The target was an acetyltransferase from Halobacteriovorax marinus.

Target sequence: MIIKGQKLSEVDHKTLENLKALDRAQFPFPWSEKSWEQAQLVDEYIVFYNVDVTCFCLFLMSPLEKLAHLLKITVSQSDRGKGLGKELLRSAFVQFRVQGFERSILEVETLNAPAIALYERCGFKKIHLHKKFYSNGADAHIMEIYL

Starting minibinder sequence: VEEDRAYLKELIERFKNRFNEILDTFDLGEDKKEYLREQFDKSLGRFKFKDEKDKTKLLRFFIALAHAIEDRAYE

Predicted starting complex, target first:
């Protein structure tokens, strides 16, 4: 599988529309049009996706902290179970290490067992439990990996 | 110099207050706001900033992060 990684600001229109559509299909609280537009205005949003845009992950990068913050990762239901989530993250980490980034963090609902399993397989470790992190009262694990 | 300690403390509090003001404009749960405040405070304390521009870059990063993780994007 070929994975492309680029600044969200440099993604062509068709790819952006496909990313937004997958976001709306896969997440209970997808980003608004305004959120996508605002993210395209800055160079710190990096997206990794396959050619067909059946999976993607989105990072917010902090050069000062040498930190890659994973914001979103999804694989379409038809492509699940093929290791695509792991391939997305592996591809991202190769690029981030070359660019001198040192670690990545994320927040994940404690009940999201498939996502937590993916992150643990990629080497993320739970470092904190944040009770009632989300507006609906759901708890979050904070997870971290050193690159 | 020791005089710089008072100035640095005041500068840090100003950046904390600015972040808190901006954070209150987001539709975020209070626990998520508290998490972001804690992470911002830790980052301010971790780095020995000699340049106000570095604190501004940190502020911009956490504002972008708050926007990216806002609980409601669309109804």

Every structure and every change in binding described here was predicted, not measured.

As for Ala64Leu/Asp71Met/Ala73Asn, the binder was predicted to bind far better, and this variant became the baseline. On binder helix 3, Leu64 lost alanine's backbone hydrogen bond to target Tyr45 but extended its packing from Leu60 to Val42 and Glu44. Met71 traded hydrogen bonding with target Ser135 for packing against Trp31 and Ser35, while loop residue Asn73 only grazed the target. Binder Arg60 also gained a salt bridge to target Glu44. Burying more nonpolar surface probably helped, though this variant could not separate the replacements.

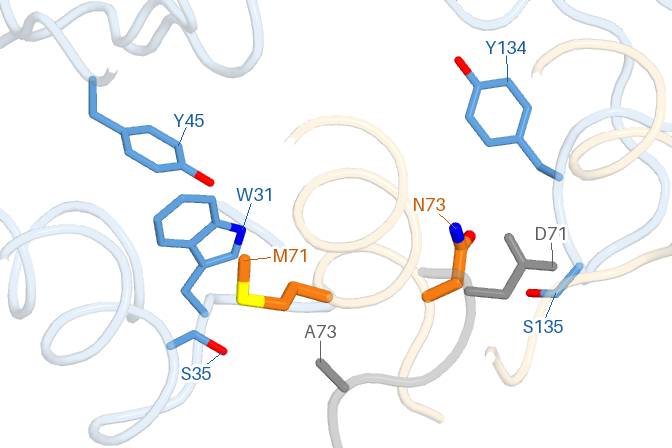
Asp71Met and Ala73Asn near target Trp31, Ser35, Tyr134 and Ser135, with the old binder laid onto the new pose, old side chains gray, new ones orange and target residues blue. Here and below, any dashes link polar atoms that lie close in one sampled model; the description keeps to bonds found in a majority of the models.

When Lys32Val/Glu38His/Arg72Phe was modeled, the complex was destabilized, so the baseline stayed. On helix 2, Val32 still met target Phe133, and His38 made no lasting contact. On helix 3, Phe72 exchanged a salt bridge to target Glu107 for packing against Trp31. Which replacement did the harm was unclear.

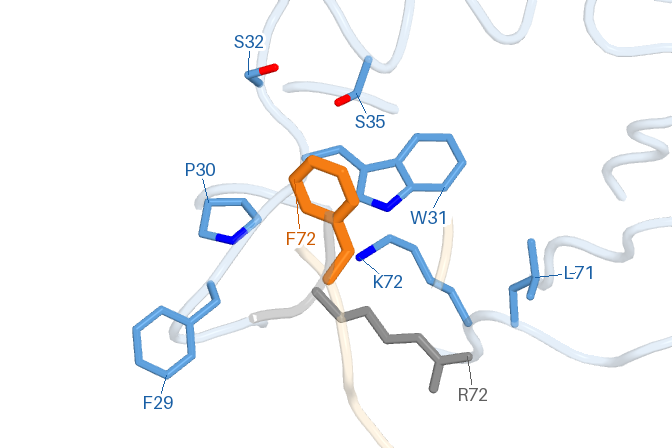
Arg72Phe among target Phe29, Trp31, Leu71 and Lys72.

Put simply, Arg46Gln/Ala68Tyr/Met71Trp made the binder stick far less tightly in the prediction, and it was discarded. No reliable pose emerged. In the baseline, binder Ala68 sat against target Leu71, and binder Met71 against target Trp31 and Ser35. Large rings may have overcrowded this face of helix 3, outweighing any relief from removing binder Arg46's positive charge near target Arg103.

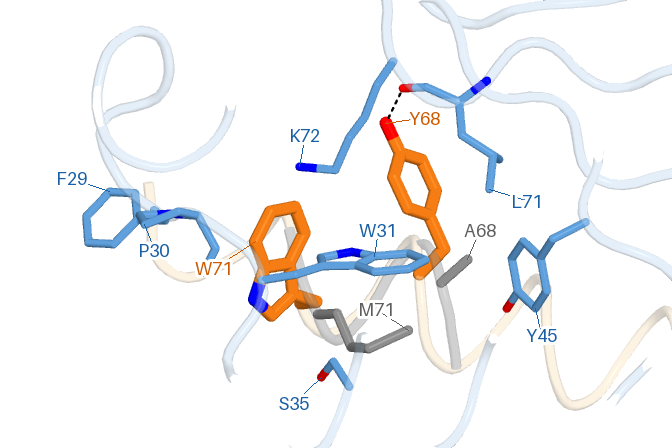
Met71Trp and Ala68Tyr with target Trp31, Ser35, Tyr45 and Leu71.

With Arg72Gln, predicted binding ended up better, and the replacement joined the baseline. Binder residue 72 gave up its salt bridge to target Glu107 and settled against Trp31. A salt bridge must repay the cost of stripping water from its charges, and perhaps this one did not. Phe72 had also reached Trp31, so that contact alone did not guarantee a better variant.

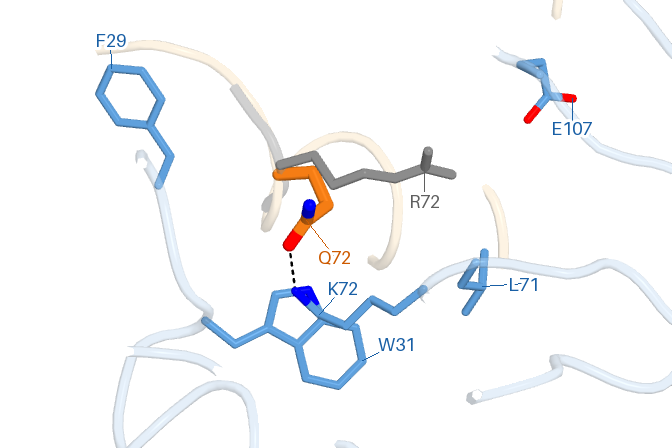
Arg72Gln with target Trp31, Lys72 and Glu107.

Modeling Lys32Ser/Tyr35Ala/Leu65Tyr greatly destabilized the complex, and the baseline was retained. On helix 2, Tyr35 had hydrogen-bonded to target Glu107 and nestled against His130, Phe133 and Ile142; alanine reached only His130 and Phe133. New hydrogen bonds, from binder Ser32 to the backbone of target Phe133 and from binder Tyr65 to target Glu107, did not rescue the variant. Losing the Tyr35 ring was a plausible cause, though it was not isolated.

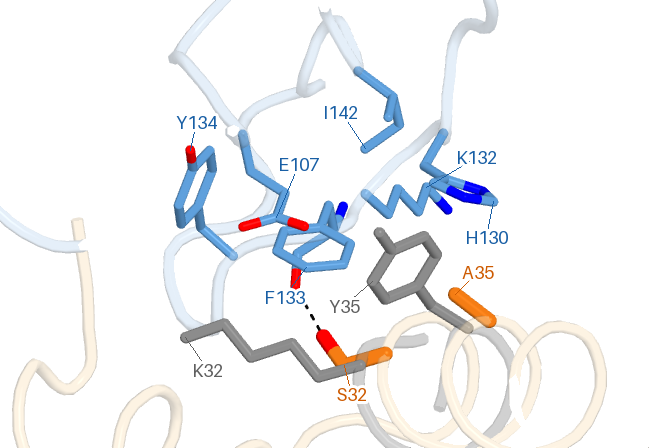
Tyr35Ala and Lys32Ser with target Glu107, His130, Phe133, Tyr134 and Ile142.

In short, Asp31Ser/Leu59Glu/Ala68Met was predicted to loosen the binder's hold greatly, and it was dropped. Beforehand, binder Asp31 had touched target Lys132, binder Ala68 had met target Leu71, and binder Leu59 had no consistent target partner. The new pose was too uncertain to read, but crowding at 68 or an awkward charge at 59 could have been responsible.

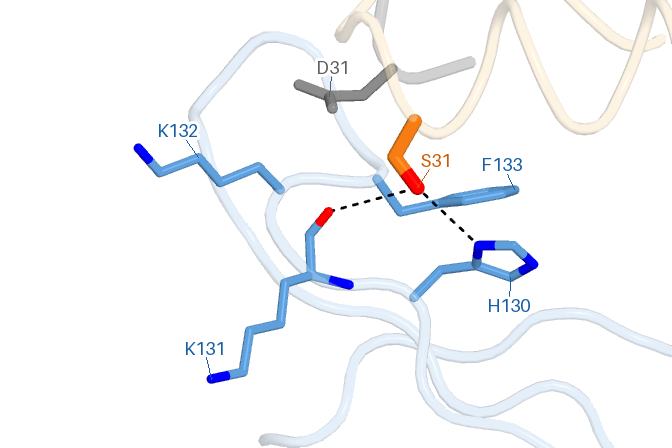
Asp31Ser beside target His130, Lys131, Lys132 and Phe133.

As for Ala68Gly, computed binding was worse, and alanine stayed. Without its methyl group, binder residue 68 left target Leu71 and only brushed Trp31, while binder Leu64 lost target Val42. Glycine also tends to destabilize helices. Together with the bulkier variants, this suggested that alanine was about the size this spot accommodated.

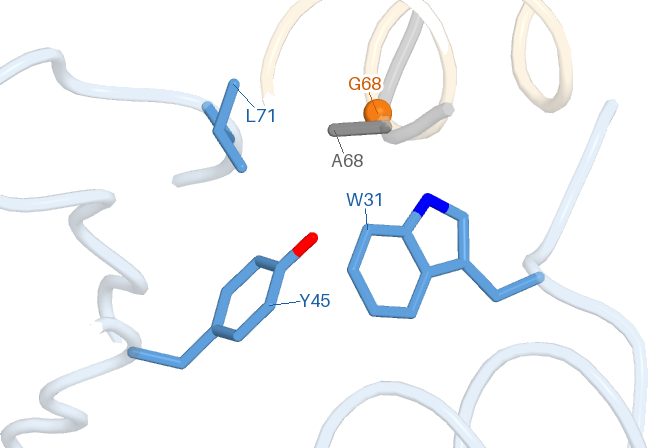
Ala68Gly with target Trp31, Tyr45 and Leu71.

When Glu75Gln was modeled, the complex was essentially unaffected, and the baseline kept glutamate. The binder's last residue went from skimming target Phe29 to skimming Ser135. So loosely engaged a side chain probably had little to gain or lose by shedding its charge.

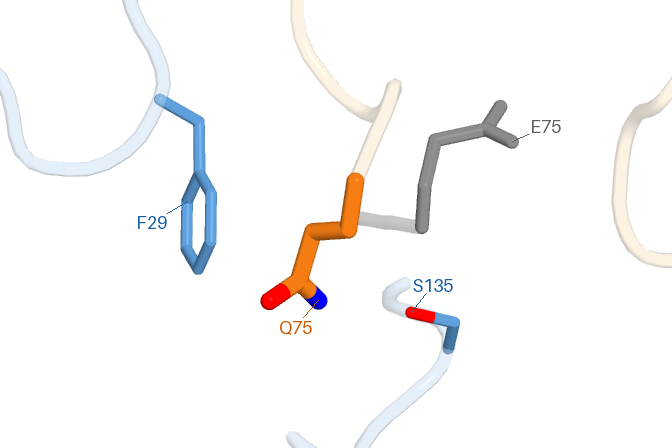
Glu75Gln with target Phe29 and Ser135.

Gly29Thr/Leu58Phe/Tyr74Arg made the binder's predicted grip far weaker and was set aside. On helix 3, Leu58 had rested against target Leu64 and Glu65, whereas the larger, stiffer phenylalanine kept only Leu64. In the binder's loops, Arg74 lost most of tyrosine's contact with target Phe29, and Thr29 scarcely reached target Phe133. Poorer packing or the loss of a flexible glycine might have explained the result.

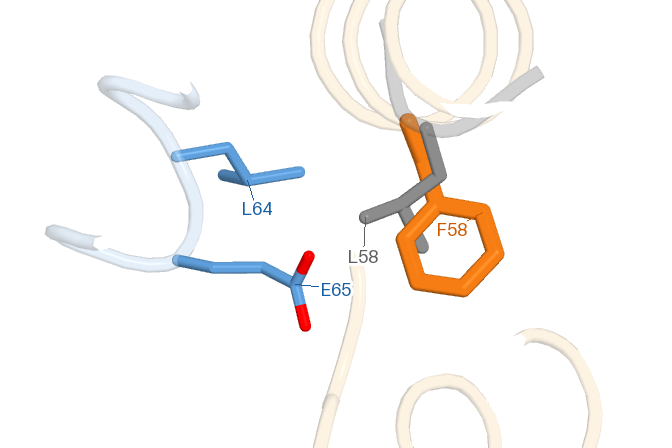
Leu58Phe beside target Leu64 and Glu65.

With Ile12Lys/Phe61Tyr/Phe62Leu, the binder ended up binding far worse in the model, leaving the baseline unchanged. On helix 3, Tyr61 still lay against target Leu60, Met61 and Ser62 and added a hydrogen bond to His69. However, binder Phe47 lost target Glu65, and binder Leu58 lost target Leu64. Binder residues 12, on helix 1, and 62 had little or no target contact, so replacing them may have disturbed the binder's own fold.

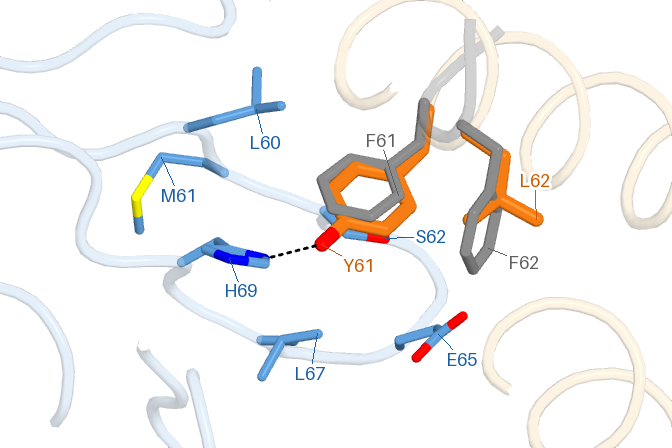
Phe61Tyr and Phe62Leu with target Leu60, Met61, Ser62, Glu65 and His69.

When Phe62Glu was modeled, the complex was severely destabilized, and the variant was rejected. Binder Phe62 had only grazed target Glu65, and the variant gave no trustworthy pose, so contacts did not explain the loss. The ring may have supported the helical bundle, where a buried charge would be costly.

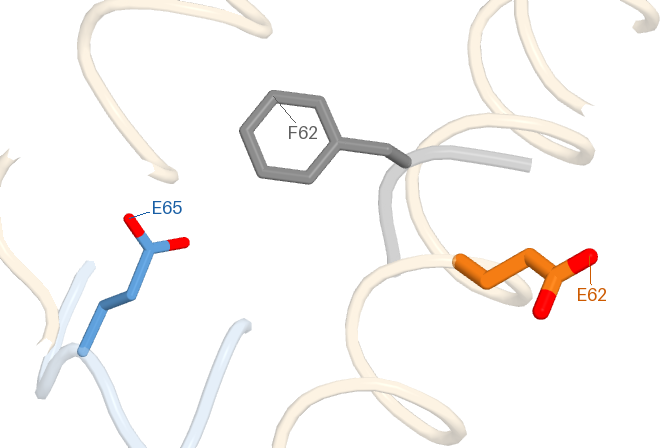
Phe62Glu near target Glu65, with the variant laid onto the earlier design's pose.

Put simply, Tyr74Arg alone was predicted to leave the binder sticking about as before, and it was not adopted. Contact with target Phe29 faded and binder Leu64 lost target Val42, at little apparent cost. This pointed to Gly29Thr, Leu58Phe or both as the trouble in the earlier variant containing Arg74.

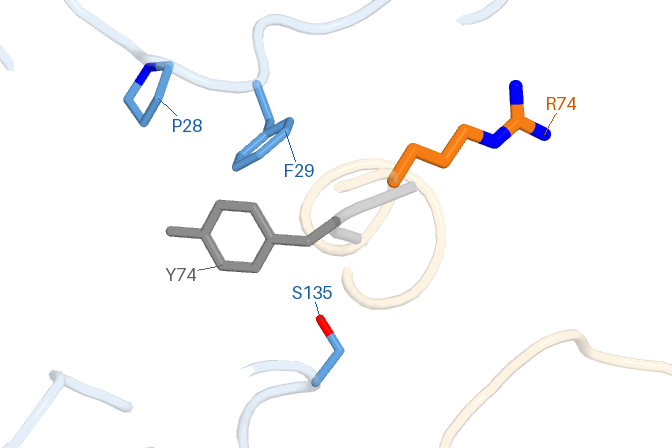
Tyr74Arg with target Pro28, Phe29 and Ser135.

As for Phe61Ile, predicted binding was far worse, and phenylalanine stayed. Its ring had covered Leu60, Met61 and Ser62 on a target strand, while isoleucine reached only Glu44 and Ser62. Binder Asp31 and Leu58 also lost contacts. Being hydrophobic was evidently insufficient here; the strand seemed to suit a broad, flat ring.

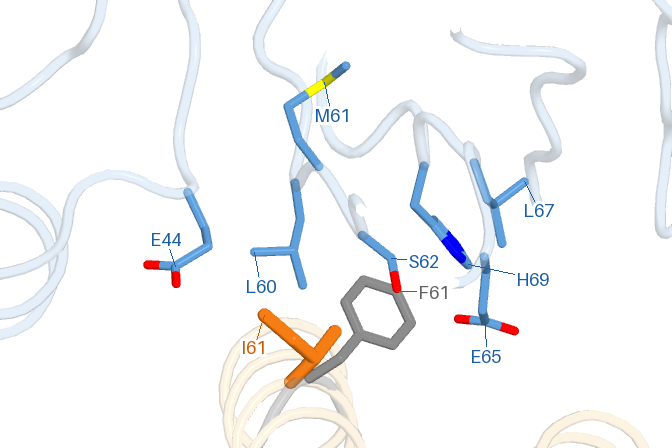
Phe61Ile with target Glu44, Leu60, Met61 and Ser62.

Modeling Leu64Ala, a return to the starting residue, strongly destabilized the complex, so leucine was kept. Alanine retained target Leu60 but fell short of Val42 and Glu44, and binder Arg60 lost its salt bridge to target Glu44. This reversal singled out binder Leu64 as important, probably because it both covered surface and steadied the neighboring charge pair.

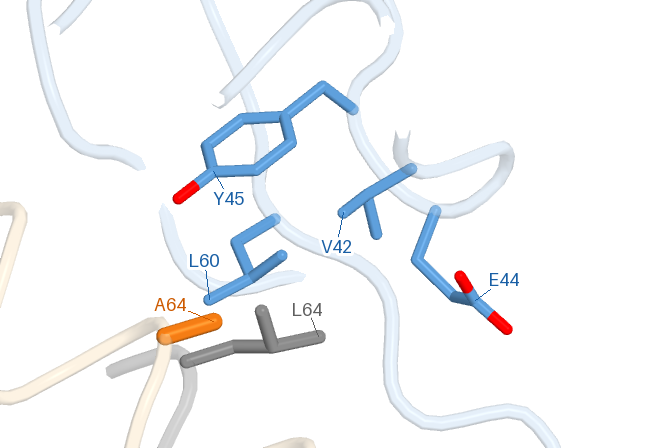
Leu64Ala with target Val42, Glu44, Tyr45 and Leu60.

Asp31Ser alone was predicted to make the binder stick more tightly, and it entered the baseline. On helix 2, aspartate had merely leaned on target Lys132. Serine hydrogen-bonded to target His130 and the backbone of Lys131 and Lys132, and also touched Phe133. A small, neutral hydroxyl probably fitted this loop better than a carboxylate. The earlier loss with Ser31 therefore likely came from Leu59Glu, Ala68Met or both.

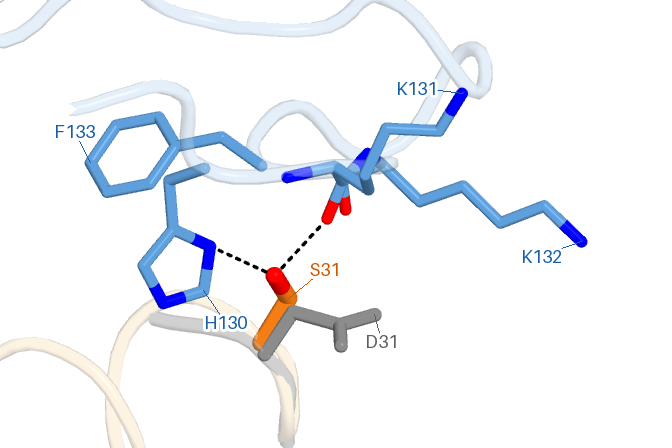
Asp31Ser with target His130, Lys131, Lys132 and Phe133.

As for Arg60Gln/Leu64Ile/Glu75Asp, computed binding ended up far worse, and the baseline stood. Gln60 lost the salt bridge to target Glu44, and Ile64 kept target Val42 and Leu60 but exchanged Glu44 for Tyr45. Asp75 hardly reached target Ser135, and binder Phe61 lost target Leu67. Disengagement from target Glu44 echoed Leu64Ala, although no single replacement could be blamed.

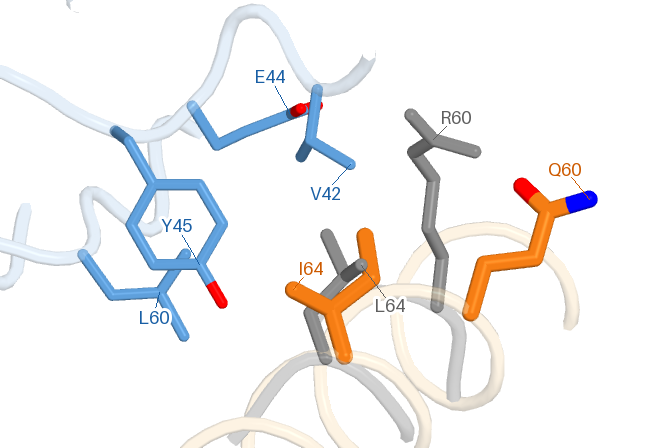
Leu64Ile and Arg60Gln with target Val42, Glu44, Tyr45 and Leu60.

The best design carried Asp31Ser/Ala64Leu/Asp71Met/Arg72Gln/Ala73Asn and was predicted, with a confidently modeled interface, to bind far better than the start.

Final sequence: VEEDRAYLKELIERFKNRFNEILDTFDLGESKKEYLREQFDKSLGRFKFKDEKDKTKLLRFFILLAHAIEMQNYE

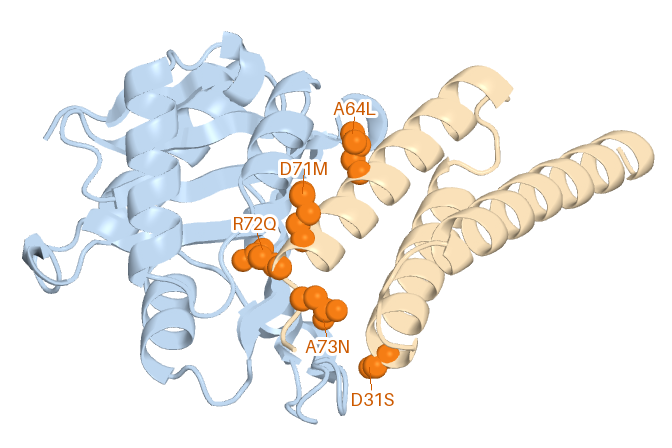
The whole final complex, with the target pale blue, the binder pale orange and side chains that differ from the start as orange spheres.

Overall, the predictions favored a closely fitted nonpolar face on binder helix 3: a flat ring at 61 over target Leu60 to Ser62, leucine at 64 against target Val42 and Leu60, and a small alanine at 68 against target Leu71. The best design also had binder Leu58, Leu65 and Met71 on this face and Arg60 paired with target Glu44, though none was tested alone. Neutral polar side chains were preferred over the original charges at binder positions 31 and 72, with Ser31, alongside the aromatic Tyr35, engaging the target around His130 to Phe133. Binder positions 74 and 75 appeared tolerant. The predictions disfavored shrinking binder residue 64, removing the ring at 61, charging 62, and placing glycine, or probably anything bulky, at 68.